# Fitting a minibinder to a bacterial methyltransferase

How can one small protein satisfy an exposed strand, a set of oily side chains and a scattering of charges all at once? Backbone groups need hydrogen-bond partners, nonpolar surfaces need cover, and any charge taken out of water needs compensation. That is the problem posed by this site on 2-polyprenyl-6-hydroxyphenol methylase, an enzyme of ubiquinone biosynthesis from Pseudomonadota.

Target sequence: MTATDFDKLAKIYDAEKTSPWNDLYERPNSIELMGDVKGLTVLDAGCGGGKHCADLLAKGANVHGFDMSEKMLAFAEEALGDRVSLKKANLAEPLPYEDTQFDRILCALALHYVEHWQTPLSEFHRLLKPGGEVVISTHHPFMDHELAGGENYFAHTLIEDSWDKPDGTLYVRYWRRPLTQMFEEIKAAGLQIDRIKEPMPLPETEAQFPNAYKKLTTQPRFIFLVLKKPN

Starting binder, 76 residues: MSPDDMTPDDVERLAREAFEGDEPPNWVVVMKLPGDEKKYAVQMTDSQLDDFDVDHPNVYVLNPNDAFDLEDVDFD

The predicted pose of the binder on its target:
């Protein structure tokens, strides 16, 4: 990708196209669940282009982030510069951080791409200080069940297919699993479920994006988990 | 590669190549194709994105950690 191509992509990705699912639903709620982070050391696990990092920085946190995509990290570096510590790493592999380094971890919309949550959750446990918390947002198992045609809710399977919708087609690849499996993997990693949340979009979503608002207020889409490392 | 030269079968092939390769598909690309009112969303690898016309007016690029609905993507 040339420097000109990168500049154009960065403008399109960062500035001009707003998703109500991101900007009015997922990010506001996951950042809210991170709580008061002023002066805390936090990790954005799977940080992408750095939008959650930016919100955490604005709340006064000392922010670290990682992503497996060099291009996404380049966006985050362009946007945030030396205000954030960024590394290339794979969520499904051991992470390049020290034991008990972080007060809190955010992992937004990344875990549904990981077949077995044992590695990332065990690493989150290792990386958290005692009493620290992880905020996770991911696909709601009820949404994935519906989109898979209502077949075999209890399956842990790779969805690798197309979803035809009236307005288009999505070609998707991710792992779906039942709620019980999520709970069992969390407990096996030594983390406690503190809260489970199915939050609403910001109120302004109704006026700006009425169809998204109807879906997000009447159908399960994402599930949010706050997990705690015991003291 | 450009949406001006693609069919829906080309989009499906691009998706399958990303799924079957060794490189992780770290991007979601939403596009419109000639003569088709529908939108197509496909995961792409960094290498596929490098070869794609991301500046095209009928292309919208997201990362896979972004949430979206096809009806909310506006091509202008």
């Amino acid at each position: 990708m040339t420097a000109t191509d990168f500049d154009k992509l960065a403008k399109i990705y960062d500035a001009e196209k707003t998703s109500p699912w991101n900007d009015l639903y997922e990010r506001p709620n996951s950042i809210e669940l991170m709580g008061d982070v002023k002066g805390l050391t936090v990790l954005d696990a799977g940080c992408g282009g750095g939008k959650h990092c930016a919100d955490l920085l604005a709340k006064g946190a000392n922010v670290h982030g990682f992503d497996m995509s060099e291009k996404m990290l380049a966006f985050a570096e362009e946007a945030l510069g030396d205000r954030v510590s960024l590394k290339k790493a794979n969520l499904a592999e051991p992470l390049p951080y020290e034991d008990t380094q972080f007060d809190r971890i955010l992992c937004a919309l990344a875990l549904h791409y990981v077949e077995h949550w044992q590695t990332p959750l065990s690493e989150f446990h290792r990386l958290l200080k005692p009493g620290g918390e992880v905020v996770i947002s991911t696909h709601h198992p009820f949404m994935d069940h519906e989109l898979a045609g209502g077949e075999n809710y209890f399956a842990h399977t790779l969805i690798e297919d197309s979803w035809d919708k009236p307005d288009g087609t999505l070609y998707v690849r991710y792992w779906r699993r039942p709620l019980t499996q999520m709970f069992e993997e969390i407990k096996a990693a030594g983390l406690q479920i503190d809260r489970i949340k199915e939050p609403m979009p910001l109120p302004e979503t109704e006026a700006q994006f009425p169809n998204a608002y109807k879906k997000l207020t009447t159908q399960p889409r994402f599930i949010f988990l706050v997990l705690k490392k015991p003291n | 590669m450009s949406p001006d030269d693609m069919t829906p079968d080309d989009v499906e092939r691009l998706a399958r190549e990303a799924f079957e390769g060794d490189e992780p598909p770290n991007w979601v690309v939403v596009m419109k194709l000639p003569g088709d009112e529908k939108k197509y969303a496909v995961q792409m690898t960094d290498s596929q994105l490098d070869d794609f016309d991301v500046d095209h007016p009928n292309v919208y690029v997201l990362n896979p950690n972004d949430a979206f609905d096809l009806e909310d993507v506006d091509f202008d």

All structures and outcomes here are predictions from computer models, and none has been checked by experiment.

In the starting design, the binder's second strand pairs with the target backbone from Asp167 to Tyr171, while its first helix covers the Tyr171 ring. Binder Trp27 and Asp50 meet the target helix carrying Lys71. A loop spanning binder residues 64 to 71 runs past target Tyr113, Tyr13, Trp21 and Lys215. Each mutant is made from, and compared with, the best design so far, called the reference.

## 1. Asp66→Glu

Carrying Asp66→Glu, the binder is predicted to bind about as well as the reference. Either acid in this loop position hydrogen-bonds to target Tyr13 and rests against Tyr13 and Asn22, so the extra methylene seems to fit. Binder Ala67 loses its backbone hydrogen bond to target Ser19 at no evident cost. Asp66 stays.

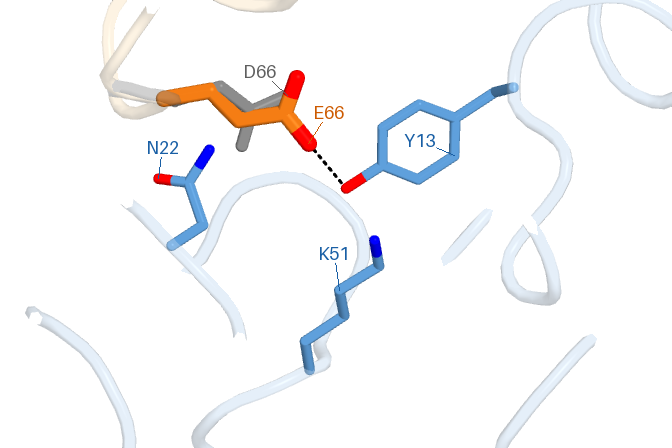
Asp66→Glu, with the old side chain in gray, the new one in orange, and target Tyr13, Asn22 and Lys51 in blue. Dashes in these pictures mark polar contacts in a single prediction; the text follows the consensus of the predictions, so the two can differ.

## 2. Leu62→Asn

Leu62→Asn leaves the binder's modelled hold on the target as it was. The leucine, in the third strand, only grazes target Tyr13, and asparagine finds no lasting partner. There is apparently little interface to lose here, and the reference stands.

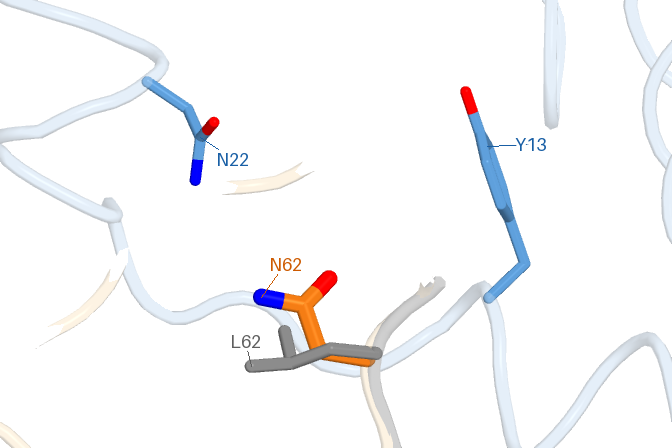
Leu62→Asn near target Tyr13 and Asn22.

## 3. Asn63→Gly

What Asn63→Gly produces is tighter predicted binding. The asparagine, also in the third strand, lies against target Tyr13 and Met72, which glycine hardly reaches. The gains come elsewhere: binder Gln43 pairs its backbone with target Tyr171 and contacts Val172, and the backbone of binder Asn65 bonds to target Asn22.

Glycine is small and allows unusual backbone angles, so it may let the surrounding chain settle more comfortably. This mutant becomes the reference.

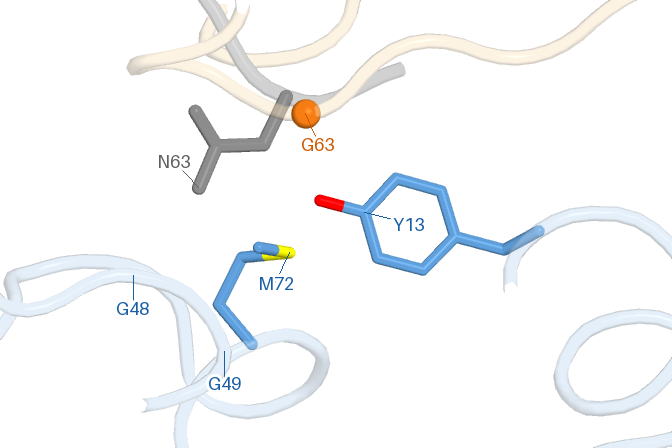
Asn63→Gly among target Tyr13, Gly48, Gly49 and Met72.

## 4. Asp50→His

Asp50→His appears, in the model, to impair binding. Aspartate in the binder's second helix forms a salt bridge with target Lys71, whereas the mostly neutral histidine merely brushes that lysine and target Asp5. Losing the charge pair is the likely cost, and Asp50 is retained.

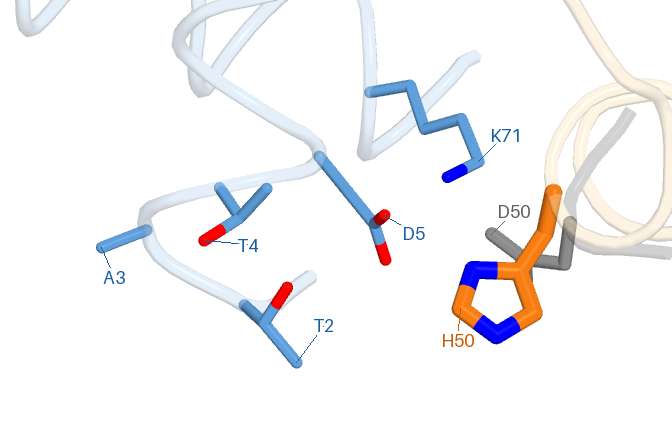
Asp50→His with target Lys71 and the stretch from Thr2 to Asp5.

## 5. Tyr40→Val

For Tyr40→Val, the prediction is binding on a par with the reference. Tyrosine in the second strand leans on target Thr169, and valine leans on Tyr171 instead. In the binder's loop, Leu70 gains contact with target Asp167 and Glu71 bonds to target Asn211. Valine suits strands and may be a fair substitute, but it is not carried forward.

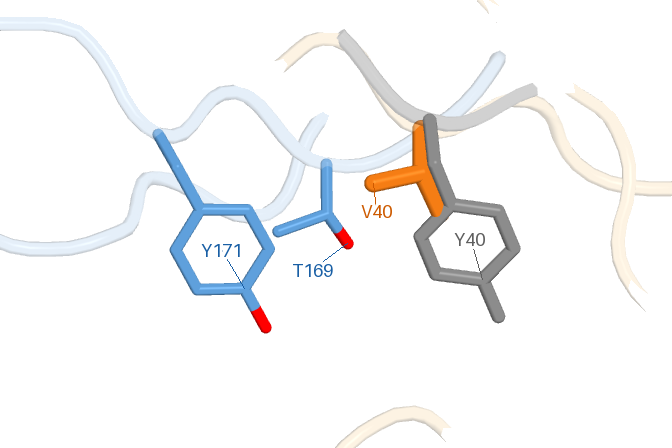
Tyr40→Val opposite target Thr169 and Tyr171.

## 6. Ala67→Gln

With Ala67→Gln, the binder is expected to bind less well than the reference. Alanine in the loop nestles against target Trp21 and Phe222, its backbone bonded to Asn22. Glutamine keeps these contacts, reaches target Leu109 and adds a backbone bond to Ser19.

Farther off, binder Gln43 lets go of target Tyr171 and Val172, and binder Glu71 trades its salt bridge with target Lys215 for a hydrogen bond to Asn211. A long polar side chain in this nonpolar spot may displace the rest of the binder. Ala67 stays.

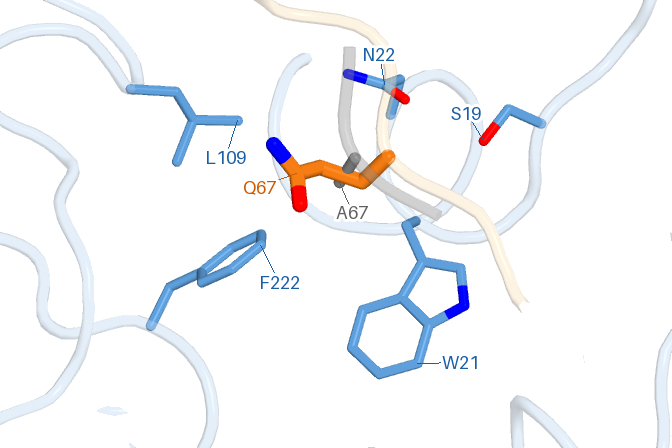
Ala67→Gln surrounded by target Ser19, Trp21, Asn22, Leu109 and Phe222.

## 7. Val11→Asp

Val11→Asp leaves the computed hold looser than the reference's. Both residues touch target Tyr171 from the first helix, but binder Val42 loses its contact with that tyrosine. A carboxylate prefers water to an aromatic face and probably unsettles the nonpolar cluster around the ring. The change is dropped.

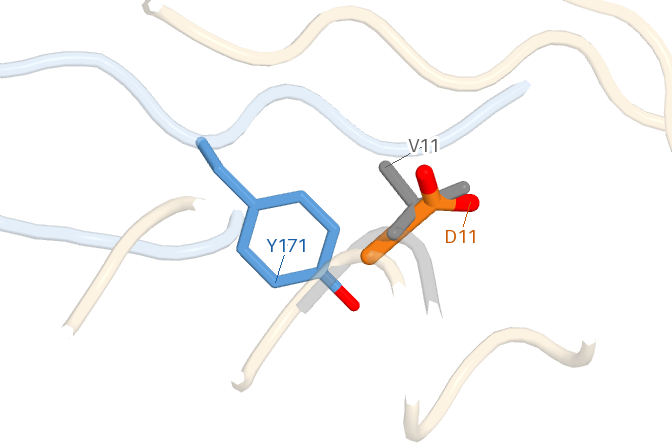
Val11→Asp beside target Tyr171.

## 8. Val54→Thr + Leu70→Glu

Together, Val54→Thr + Leu70→Glu produce far weaker predicted binding. Both are loop positions: Val54 skims target Leu9 and Ile12, while Leu70 sits on target Gly168 and Leu170. The mutant cannot be placed reliably on the target, so its contacts are unknown.

Swapping leucine for an acid near target Asp167 could both remove packing and add repulsion, but neither change is tried alone, so the blame cannot be assigned. Neither is kept.

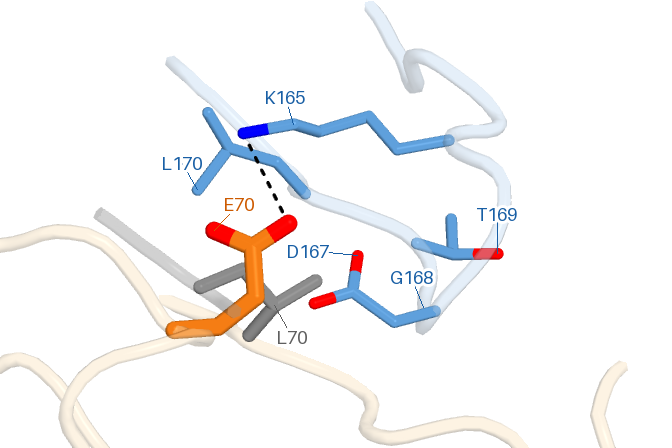
Leu70→Glu with target Lys165, Asp167, Gly168, Thr169 and Leu170.

## 9. Glu12→Tyr

Glu12→Tyr appears to have no real effect on predicted binding. Tyrosine lies against target Tyr171 from the first helix, as glutamate does, and binder Asp69 picks up a salt bridge with target Lys165. An added aromatic ring seems to offer no advantage here, and the reference is unchanged.

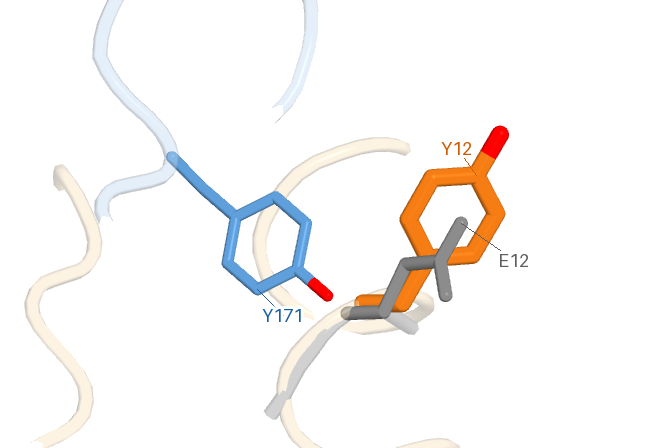
Glu12→Tyr next to target Tyr171.

## 10. Asn65→Asp

For Asn65→Asp, the computed verdict is weaker binding than the reference. The loop asparagine hydrogen-bonds to the backbone of target Gly46, while aspartate makes only glancing contact with target Leu109, His112 and Tyr113. Binder Tyr60 gains a bond to target Lys17, and binder Lys38 parts from target Asp167.

The two side chains have nearly the same shape, but the acid is charged and cannot donate a hydrogen bond, which plausibly explains the loss. Asn65 remains.

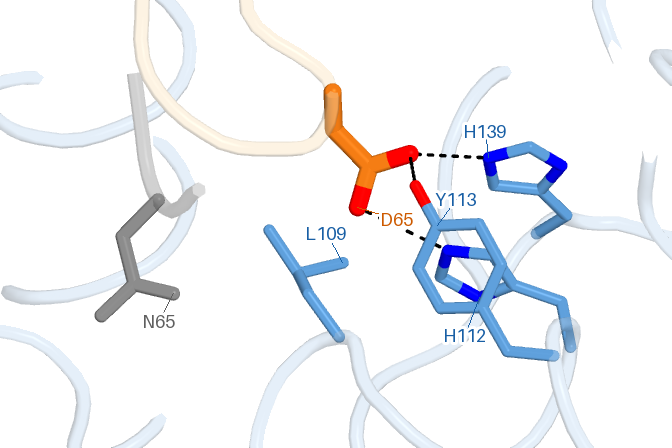
Asn65→Asp, with the old binder laid onto the new pose, near target Leu109, His112, Tyr113 and His139.

## 11. Asp46→Glu

Carrying Asp46→Glu, the binder roughly matches the reference in modelled affinity. From the second helix, both acids hydrogen-bond to target Ser69 and lie along Lys71, suggesting that either length serves. The backbone bond from binder Asn65 to target Asn22 disappears without apparent penalty. Asp46 is kept.

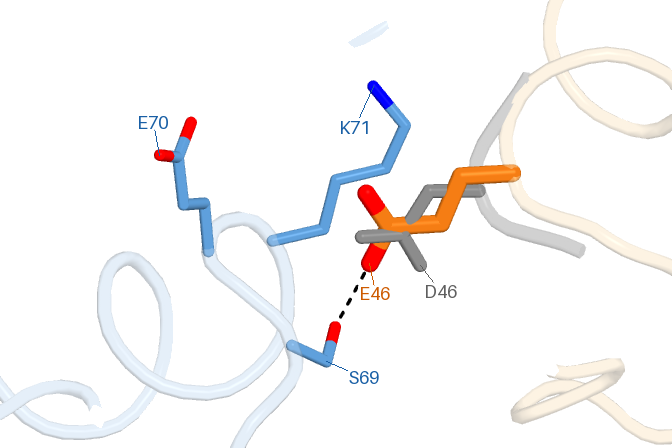
Asp46→Glu alongside target Ser69, Glu70 and Lys71.

## 12. Gly63→Tyr

Gly63→Tyr loosens the predicted hold on the target. Where glycine scarcely meets target Tyr13 and Met72, tyrosine presses against Gly48, Asp67, Ser69 and Met72 and hydrogen-bonds to Asp67. Yet binder Lys38 loses contact with target Asp167, and binder Glu71 loses its salt bridge with target Lys215.

Glycine has now outperformed both asparagine and tyrosine, which suggests that a side chain here buys local contact at the expense of the wider fit. Gly63 stays.

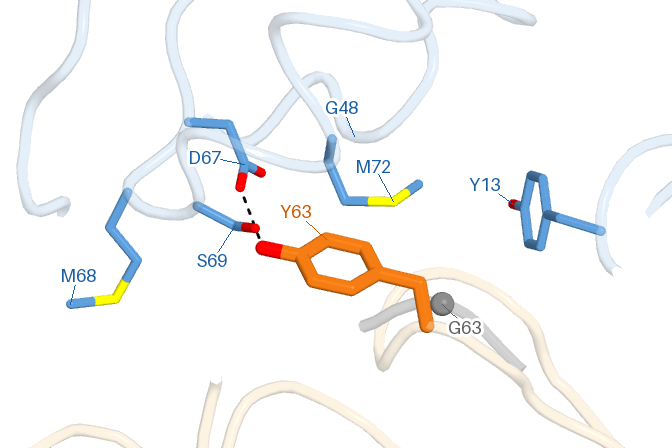
Gly63→Tyr among target Tyr13, Gly48, Asp67, Met68, Ser69 and Met72.

## 13. Gln43→Asp

What Gln43→Asp produces is weaker computed binding. In the second strand, glutamine pairs its backbone with target Tyr171, lies along Val172 and Arg173, and hydrogen-bonds to the Arg173 backbone. Aspartate barely reaches this stretch, and binder Phe19 also loses its backbone bond to target Arg173. A negative charge near arginine apparently cannot replace the length and hydrogen bonding of glutamine, which is retained.

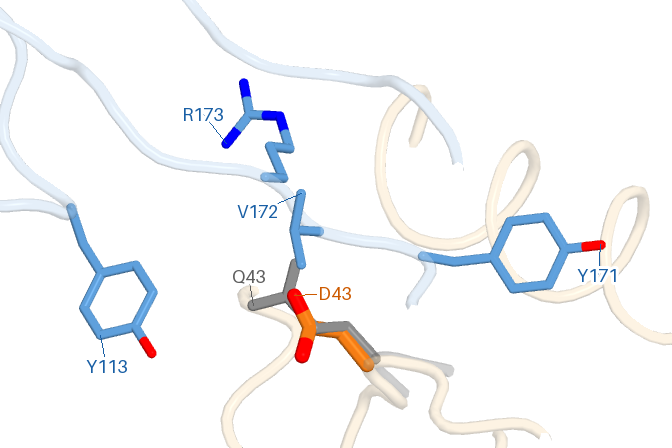
Gln43→Asp with target Tyr113, Tyr171, Val172 and Arg173.

## 14. Trp27→Phe

Trp27→Phe appears to make little difference to modelled binding. From the first strand, either ring covers target Lys71, Met72 and Phe75, so the smaller aromatic seems sufficient. Binder Phe19, Gln43 and Asn65 lose backbone bonds to target Arg173, Tyr171 and Asn22, respectively, with no clear consequence. The reference keeps Trp27.

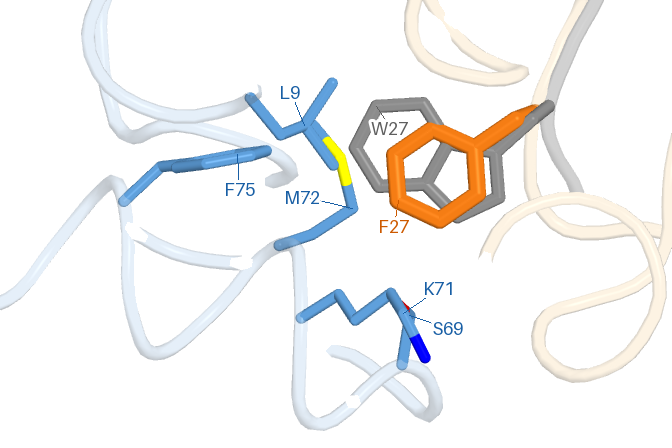
Trp27→Phe facing target Leu9, Ser69, Lys71, Met72 and Phe75.

## 15. Pro64→Ile

For Pro64→Ile, the prediction is much stronger binding than the reference. Both residues, at the start of the loop, bond to target Tyr113 through their backbone. Proline rests on target Met72, whereas isoleucine rests on Tyr113 itself. Binder Asn65 gains contact with target Ala110, while the backbone bonds from binder Gln43 to target Tyr171 and from binder Asn65 to target Asn22 are lost.

These modest shifts do not fully explain so large a gain. Removing proline's rigid ring may free the loop to seat a nonpolar side chain against the tyrosine. This mutant becomes the reference.

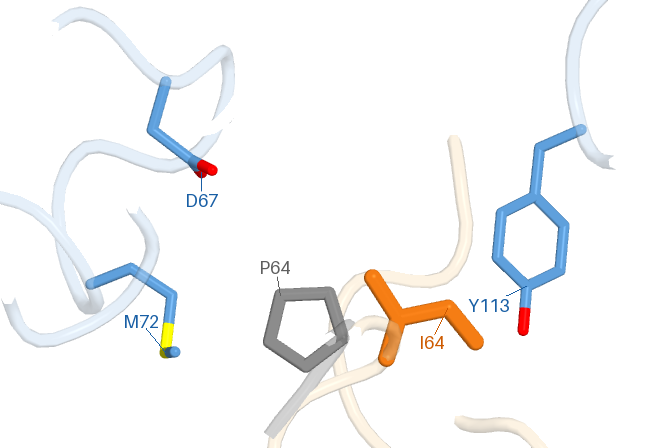
Pro64→Ile near target Asp67, Met72 and Tyr113.

## 16. Glu12→Asp + Pro25→Leu

Carrying Glu12→Asp + Pro25→Leu, the binder improves on the reference in predicted binding. The shorter acid in the first helix stays against target Tyr171 and adds a hydrogen bond to it. Pro25, in a loop, has no steady partner, but leucine reaches target Arg173, whose long side chain offers a surface for packing.

Binder Arg16 also bonds to target Ser162, and binder Asp69 is no longer close to the like charge of target Asp167. Binder Val11 and Trp27 lose contact with target Tyr171 and Tyr13, respectively. Either change or both could account for the gain, and both are carried forward.

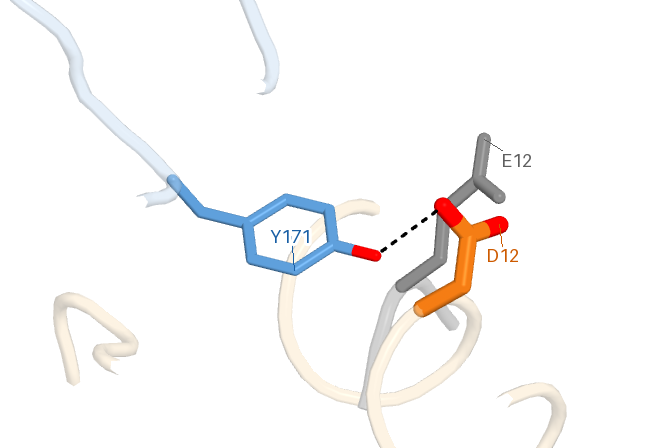
Glu12→Asp beside target Tyr171.

## The resulting design

The best design overall carries Glu12→Asp + Pro25→Leu + Asn63→Gly + Pro64→Ile. It is predicted to bind far better than the starting design, and its interface is modelled with confidence.

Final sequence: MSPDDMTPDDVDRLAREAFEGDEPLNWVVVMKLPGDEKKYAVQMTDSQLDDFDVDHPNVYVLGINDAFDLEDVDFD

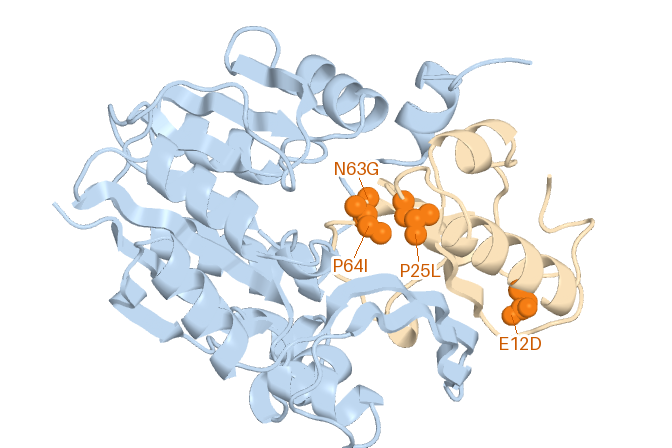
The whole final complex, with the target in pale blue, the binder in pale orange and the side chains that differ from the start as orange spheres.

## What this target wants from a binder

The predictions favor a binder whose second strand pairs with the target backbone through positions 39 and 41, with glutamine rather than aspartate at 43 to reach the backbone of target Arg173. Around target Tyr171 they favor mostly nonpolar cover, supplied by binder Ala15 and Phe19, and valine over aspartate at 11. Aspartate at 12 is favored in company with leucine at 25.

In and just before the binding loop, the preferred residues are glycine at 63, isoleucine at 64 against target Tyr113, a neutral amide at 65 for the backbone of target Gly46, and a small side chain at 67 against target Trp21 and Phe222. Binder positions 46 and 66 accept either acid, and 27 accepts tryptophan or phenylalanine. Acids at binder positions 50, 69 and 71 pair with target lysines, though only 50 is probed directly.

The predictions argue against bulk at binder positions 63 and 67, aspartate at 11, 43 or 65, giving up the salt bridge at 50, and making 54 and 70 polar together. They favor judging a change by the whole interface, since a side chain can touch more of the target while the binder fits less well.